# Side-chain replacements in a minibinder against a stress responsive A/B barrel domain

The chemical problem at this site was how to cover a patchy surface. On the target, a stress responsive A/B barrel domain from Proteinivoraceae, nonpolar side chains lay among charged and polar ones along helices and a connecting loop, with strand residues nearby. A binder had to bury the greasy parts without stranding polar groups away from water or a partner.

Target sequence: MIKHVVMFKLEEPTEENLKGAKELILAMFGKIEGLNSLEVGINVVESPRAYDLVLISTHENLEALKNYATHPVHLPVVEHMRKICKSIVSVDFEIE

Starting minibinder, 83 residues: GLHMSRKEARKAIRKIVEKNKSPMKAINKFFSLMYGASPENLRMAMEIFLELMKKKGMKMSPEEEDFMNRAMKLMLKGENLFI

Predicted complex (target, then binder):
């Protein structure tokens, strides 16, 4: 199983923009085969190195993660997050 | 990364088009296959994909065509889709 962790830093991290991003991301769940879990968190601790929002998902395997990346349900999320973010970083790693 | 000769791409894409009756599934599988390809390799493969879709009589809806065009734009730019 693959765990996918993405951290987003928004150009304008308003409550409205953060809630909207969270809702958009969570709406993918149940619509992509091999996406086993999906979680979104909004940062509550301000610091110079803090990011604003985290996406945490699990995928059946690397093939499922690639299918998620190119999935039509996922594409609008990519487009939106790329538009509103000044930084996006990620880690993908194997778990049981 | 990924590089496919024209012959390799035609063989793989034929399998995608033959195995998937839904245009949307075929489009998704195509982009999954070509993830990480150079712009030149991706363009060559897209030509083959469209040719084989047409030969199979597989017609895309306006929504499916829009998805394909938007995904192509992102992948040609080399954008990281792992969001």
């Amino acid at each position: 199983m693959i765990k996918h962790v993405v951290m987003f830093k928004l150009e304008e991290p308003t409550e409205e923009n953060l809630k909207g991003a969270k809702e958009l991301i969570l709406a993918m769940f149940g619509k992509i085969e091999g996406l086993n879990s999906l979680e979104v968190g909004i940062n509550v601790v301000e610091s110079p190195r803090a990011y604003d929002l985290v996406l945490i998902s699990t995928h059946e395997n690397l093939e499922a993660l690639k299918n998620y990346a190119t999935h039509p349900v996922h594409l609008p999320v990519v487009e939106h997050m790329r538009k509103i973010c000044k930084s996006i970083v990620s880690v993908d790693f194997e778990i049981e | 990364g990924l590089h496919m000769s024209r012959k390799e791409a035609r063989k793989a894409i034929r399998k995608i088009v033959e195995k998937n009756k839904s245009p949307m599934k075929a489009i998704n599988k195509f982009f999954s296959l070509m993830y990480g390809a150079s712009p030149e390799n991706l363009r060559m493969a897209m030509e083959i994909f469209l040719e084989l879709m047409k030969k199979k009589g597989m017609k895309m809806s306006p929504e499916e065509e829009d998805f394909m065009n938007r995904a192509m734009k992102l992948m040609l730019k080399g954008e990281n889709l792992f969001i």

All structures and binding outcomes here came from computation, and none was measured.

The starting binder met the target with helix 2, helix 4 and its C-terminal tail. Each variant was made from the best design so far, called the reference, and compared with it.

## F67H

Binder Phe67, in helix 4, rested against target His71, Pro72 and Leu75, and was replaced with histidine. The predicted verdict on F67H was a neutral change, so the reference stayed.

His67 still touched target Pro72 and Leu75 and hydrogen-bonded to the backbone of target Thr70. Binder Asn28 gained hydrogen bonds to the target backbone, while binder Arg70 lost contact with Leu75. A smaller, more polar flat ring could apparently do much the same job.

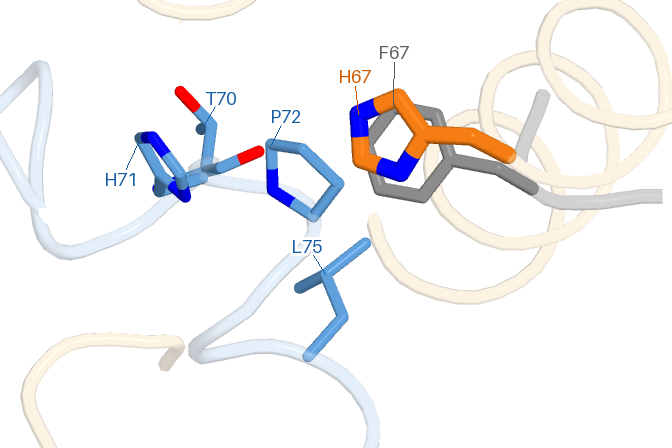
F67H, with the old side chain in gray, the new one in orange, and target Thr70, His71, Pro72 and Leu75 in blue. In every panel, a dashed line is a polar contact in that particular model; the text counts only contacts that most of the models share.

## Y35D and F67L

Binder Tyr35, a loop residue that grazed target Thr70, became aspartate, while binder Phe67, lying against target His71, Pro72 and Leu75, became leucine. With both in place, the binder was predicted to underperform the reference by a wide margin.

No reliable bound arrangement emerged, so there were no new contacts to inspect. Losing either ring or adding a negative charge could have been responsible.

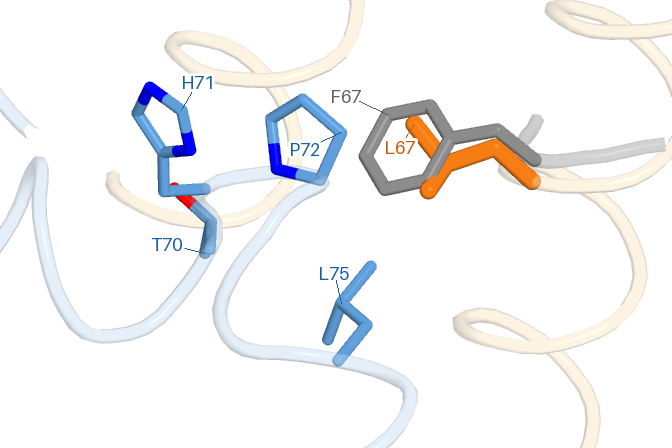
F67L with target Thr70, His71, Pro72 and Leu75.

## S32A and M60L

Binder Ser32, in helix 2, only brushed target Lys66, Asn67 and Thr70, and binder Met60, in a loop, had no lasting target contact. They became alanine and leucine. This variant was expected to bind far better, and it became the reference.

Ala32 settled against target Lys66. Binder Lys29 gained contact with target Asn67, while binder Asn28 lost its hydrogen bond to that residue. Alanine favors helices and suits the hydrocarbon stem of a lysine, which may explain the gain, but Leu60 could also have helped through the binder's fold.

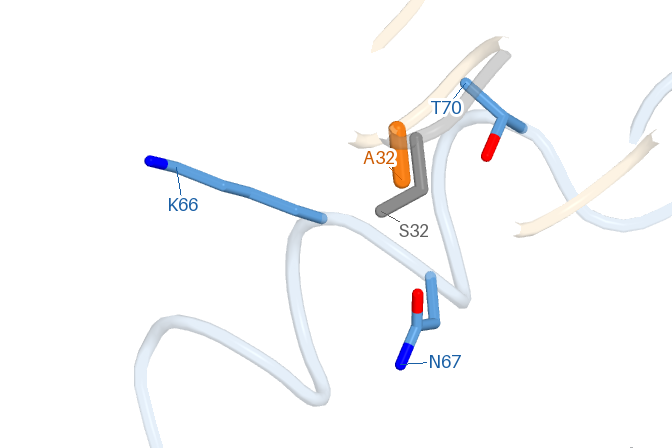
S32A with target Lys66, Asn67 and Thr70.

## F31W

Binder Phe31, in helix 2, lay against target Thr70 and was enlarged to tryptophan. Computed binding by the F31W variant trailed that of the reference by a long way.

The complex could not be modelled with confidence. Plausibly, the double ring was too large for the space beside Thr70.

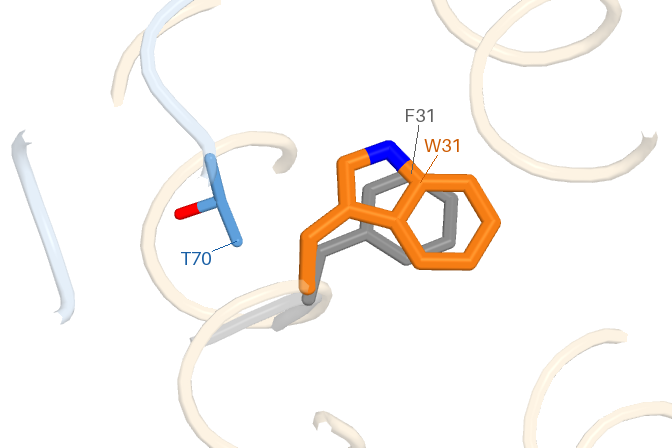
F31W beside target Thr70.

## F31W and N80H

Tryptophan again replaced binder Phe31 next to target Thr70, and histidine replaced binder Asn80, a tail residue in glancing contact with target Val78 and Arg82. In summary, the pair was a large predicted setback.

Again no dependable placement emerged. F31W alone had been enough to cause this, so the variant said little about His80 except that it offered no rescue.

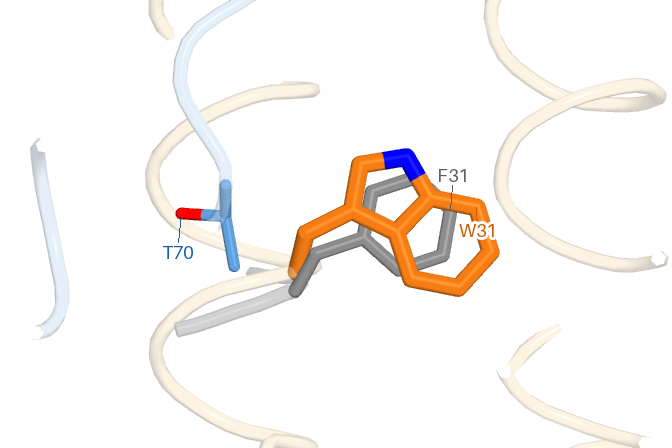
The F31W replacement of this pair, with target Thr70.

## N80H

Binder Asn80, at the fringe of target Val78 and Arg82, was next changed to histidine alone. With N80H in place, the modelled binder appeared to underperform the reference, and asparagine stayed.

His80 made the same faint contacts. Binder Ala32 gained contact with target Asn67, and binder Phe82 lost target Lys66. A shift in the tail may have mattered, though the contacts at position 80 did not explain the loss.

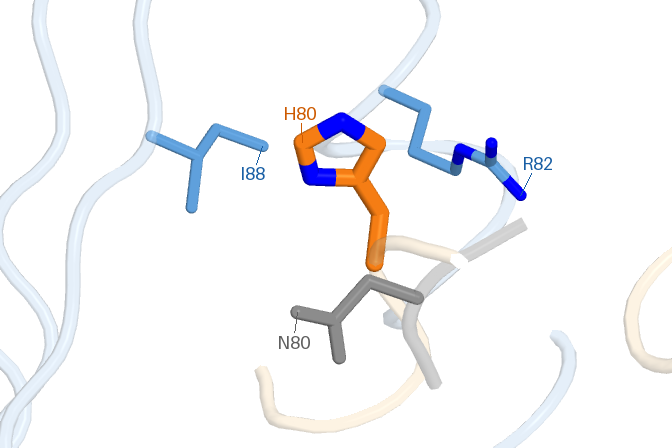
N80H with target Arg82 and Ile88.

## A32S and R70Y

Binder Ala32, which touched target Lys66, reverted to serine. Binder Arg70, in helix 4, which leaned on target Leu75 and formed a salt bridge with target Glu79, became tyrosine. The variant was predicted to bind far worse.

Ser32 again only skimmed the target. Tyr70 touched target Leu75 and Glu79, with a neutral hydrogen bond replacing the salt bridge. Leu75 also lost binder Leu74 and gained binder Leu81. Both looser helix 2 packing and the missing charge could have contributed.

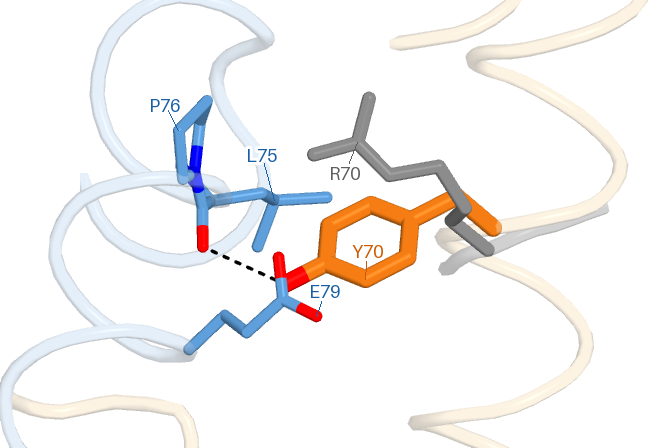
R70Y with target Leu75, Pro76 and Glu79.

## E79F

The binder's own Glu79, in the tail, lay along target Arg82 and formed a salt bridge with it. It became phenylalanine. Predicted binding by this variant fell far behind that of the reference.

Phe79 still touched Arg82 but could not pair with its charge, a likely source of the penalty. Binder Lys29 and Leu74 also lost their contacts with target Asn67 and Leu75, respectively.

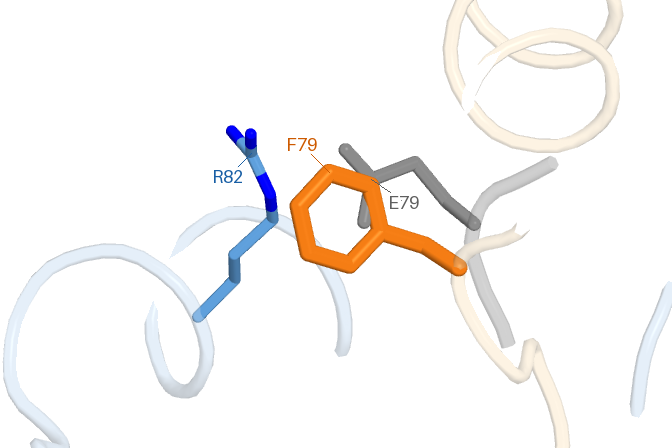
E79F beside target Arg82.

## F31Y and I83L

Binder Phe31, against target Thr70, became tyrosine, and the binder's last residue, Ile83, became leucine. Ile83 had nestled among target Phe8, Val78, Met81 and Arg82, with backbone hydrogen bonds to target Tyr68 and His74. The computed result was a neutral change, and neither replacement was kept.

Tyr31 retained the Thr70 contact, suggesting room for a hydroxyl where tryptophan had fared badly. Leu83 kept Val78 and the backbone hydrogen bonds, added one to target His4, and exchanged its other contacts for target Ile88. The terminus seemed able to fit in more than one way, although opposing effects could have cancelled.

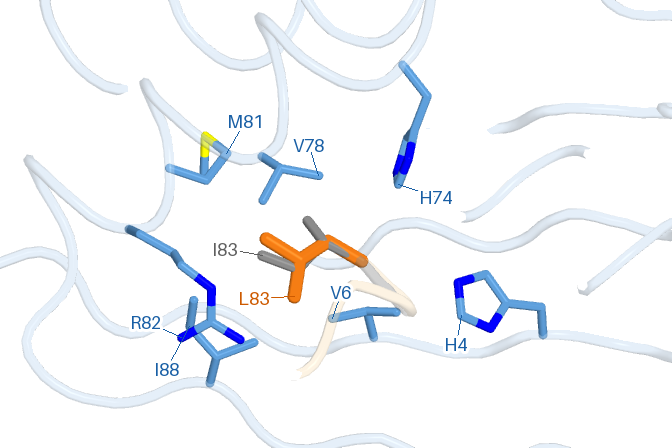
I83L with target His4, Val6, His74, Val78, Met81, Arg82 and Ile88.

## R70A and F82L

Binder Arg70, the partner of target Leu75 and Glu79, was cut back to alanine. Binder Phe82, which covered target Leu65, Lys66 and Ala69 from the tail, became leucine. With these in place, the binder appeared to match the reference in predicted binding, and the reference was retained.

Ala70 hardly reached the target, and Leu82 kept Leu65 and Ala69. Binder Asn28 and Ala32 gained contacts with target His71 and Asn67, respectively. The salt bridge thus seemed dispensable in this combination, perhaps because Leu82 or the helix 2 contacts compensated.

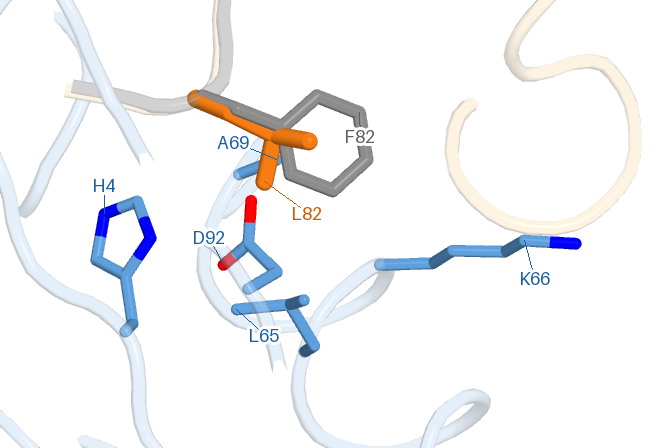
F82L with target His4, Leu65, Lys66, Ala69 and Asp92.

## E79Q

Binder Glu79, salt-bridged to target Arg82, became glutamine, which has nearly the same shape but no charge. The E79Q variant probably bound worse, going by the prediction.

Gln79 stayed against Arg82 and hydrogen-bonded to it. Together with E79F, this pointed to the charge itself as valuable, with a neutral hydrogen bond recovering only part of the benefit.

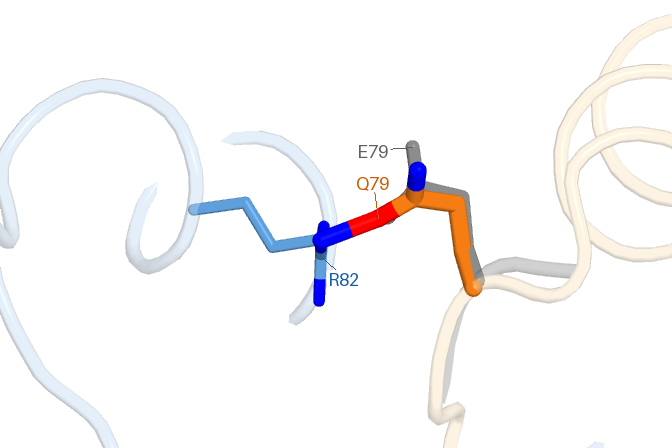
E79Q beside target Arg82.

## F67M and R70A

Methionine replaced binder Phe67 over target His71, Pro72 and Leu75, and alanine replaced binder Arg70 beside target Leu75 and Glu79. The pair amounted to a large setback in modelled binding.

Met67 held only Pro72, and Ala70 had no persistent contact, so neither covered Leu75. Since R70A had been tolerated alongside F82L, suspicion fell on the missing ring or on the combined loss, but neither replacement was tested alone.

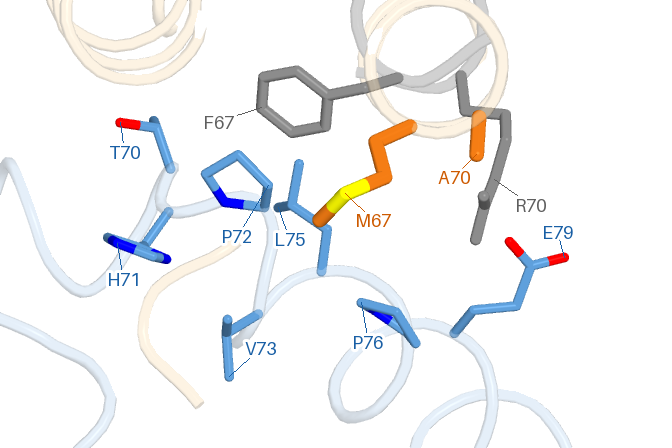
F67M and R70A with target residues including His71, Pro72, Leu75 and Glu79.

## F67L and L74I

Binder Phe67 and Leu74, both in helix 4, shared target Leu75, and Phe67 also met target His71 and Pro72. They became leucine and isoleucine. With these replacements, the binder was expected to underperform the reference severely.

Both new side chains made only marginal contact, and binder Arg70 also left Leu75. New contacts from binder Ala71 to Leu75 and from binder Tyr35 to target Lys66 evidently did not compensate. Both replacements were hydrophobic, so shape was the likelier problem.

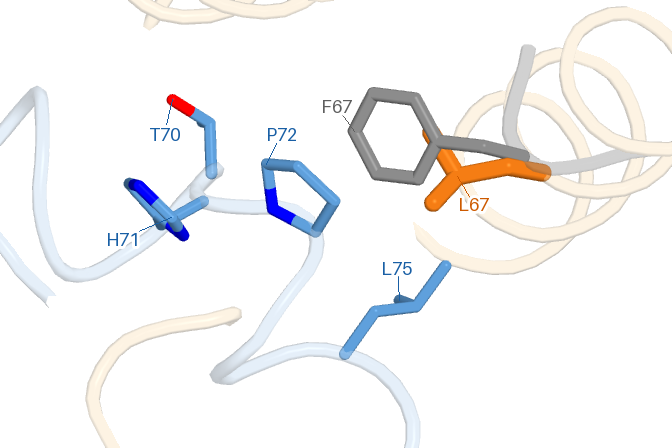
F67L with target Thr70, His71, Pro72 and Leu75.

## A71V

Binder Ala71, in helix 4, only just reached target Leu75 and was enlarged to valine. Predicted binding by the A71V variant surpassed that of the reference, and it was carried forward with S32A and M60L.

Val71 pressed against Leu75, although binder Leu74 lost its own contact there. Binder Asn28 gained a hydrogen bond to the backbone of target Asn67. The extra methyl groups probably filled a gap beside the target leucine, burying nonpolar surface.

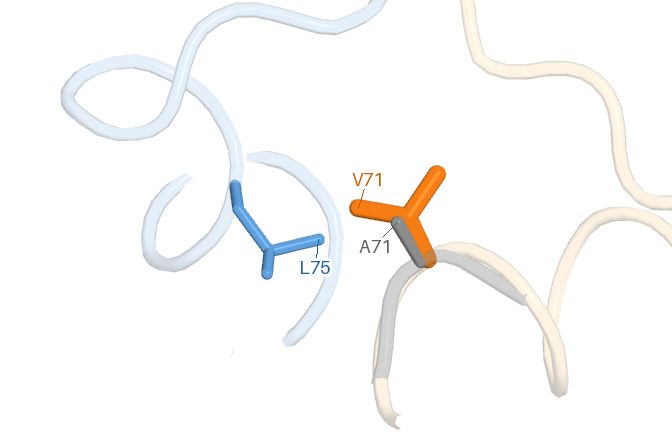
A71V beside target Leu75.

## I27L and K55E

Binder Ile27 in helix 2 and Lys55 in helix 3, neither in sustained contact with the target, became leucine and glutamate. The predicted outcome was an improvement, and both entered the reference.

Neither new residue engaged the target, so contacts did not explain the gain. Leucine's stronger helix preference or the shift in overall charge might have helped, but their contributions could not be separated.

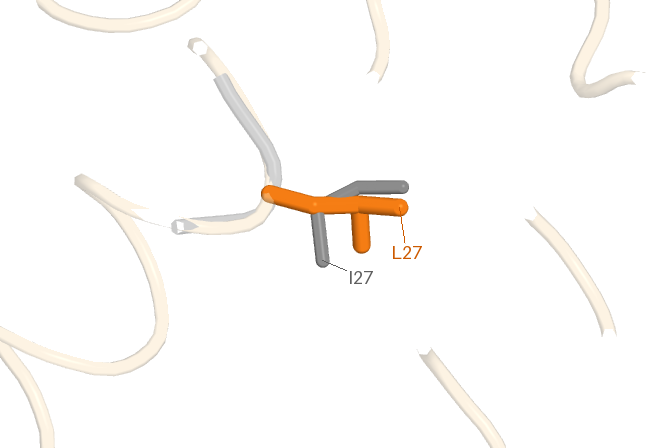
I27L, with no target residue close enough to be drawn.

## F67I

Binder Phe67, still spanning target His71, Pro72 and Leu75, became isoleucine. With F67I in place, the binder appeared to fall far short of the reference in computed binding.

Ile67 kept only Pro72. Binder Asn28 traded its packing against His71 for a hydrogen bond to that residue's backbone, and binder Leu74 reached target Arg82. As a lone replacement, this was the clearest sign that a flat ring suited the surface better than an aliphatic chain, consistent with the histidine, leucine and methionine variants.

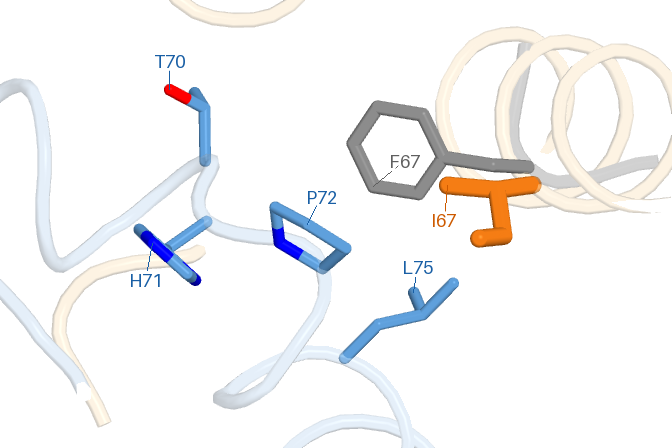
F67I with target Thr70, His71, Pro72 and Leu75.

## R70H

Binder Arg70, which touched target Leu75 and paired with target Glu79, became histidine. The R70H variant was predicted to bind the target far worse.

His70 touched and hydrogen-bonded to target Glu79 but lost Leu75 and the salt bridge. Lost contacts may not have been the whole story, since alanine had been tolerated alongside F82L. A rigid, mostly neutral ring beside the carboxylate might have carried its own cost, which would also fit the tyrosine variant.

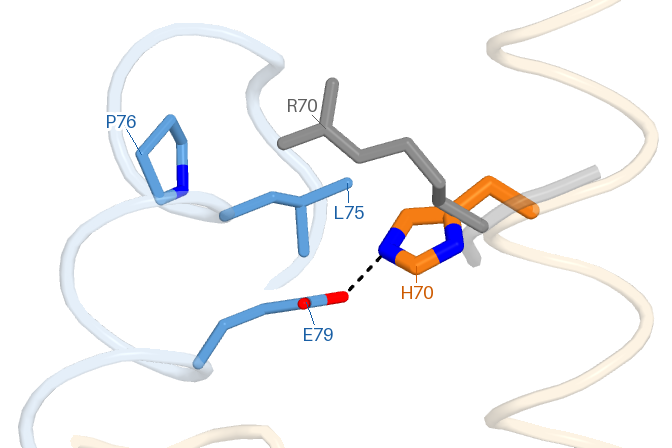
R70H with target Leu75, Pro76 and Glu79.

## K73R

Binder Lys73, in helix 4, had no consistent target contact and became arginine. Modelled binding by the K73R variant resembled that of the reference, so lysine stayed.

Arg73 did not engage the target either. Swapping one positive side chain for another outside the contact surface presumably changed little.

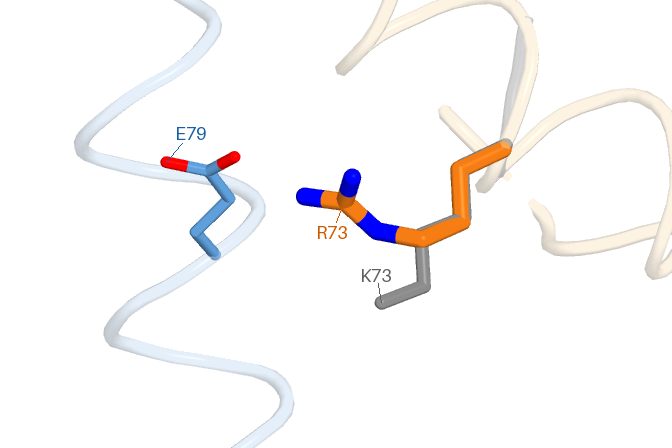
K73R with target Glu79.

## The design with I27L, S32A, K55E, M60L and A71V

The best design overall carried these five replacements. It was predicted to bind far better than the start, and its interface was modelled with confidence.

Final sequence: GLHMSRKEARKAIRKIVEKNKSPMKALNKFFALMYGASPENLRMAMEIFLELMKEKGMKLSPEEEDFMNRVMKLMLKGENLFI

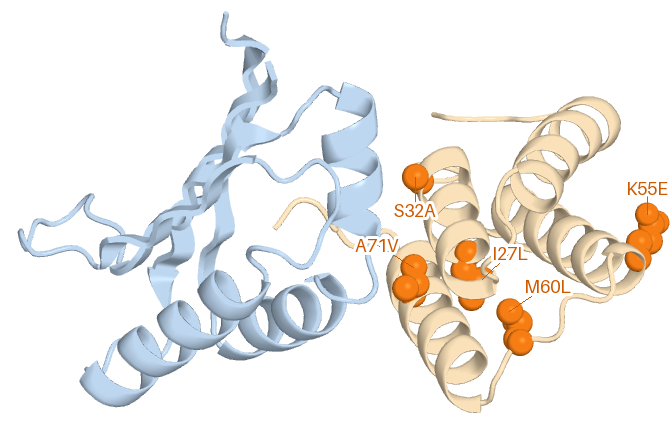
The whole final complex, with the target pale blue, the binder pale orange, and side chains that differ from the start as orange spheres.

## What this target wanted from a binder

On helix 4, the predictions favored close coverage of target Pro72 and Leu75. That meant a flat ring at binder position 67, either phenylalanine or histidine, and valine over alanine at 71. Arginine at binder position 70 served both target Leu75 and Glu79, although alanine was tolerated in one pairing.

On helix 2, they favored a single aromatic ring at binder position 31 against target Thr70, with binder Asn28 supplying hydrogen bonds nearby. Alanine at binder position 32, against target Lys66, was favored together with binder Leu60. Binder Leu27 and Glu55 helped as a pair without direct contacts.

In the binder's tail, they favored a negative charge at 79 opposite target Arg82 and asparagine over histidine at 80. Hydrophobic residues at binder positions 82 and 83 covered target Leu65, Ala69 and Val78, with leucine tolerated at each in paired variants, while the terminal backbone hydrogen-bonded to target Tyr68 and His74.

The predictions argued against tryptophan at binder position 31, aliphatic chains at 67, histidine and possibly tyrosine at 70, and neutral replacements at 79.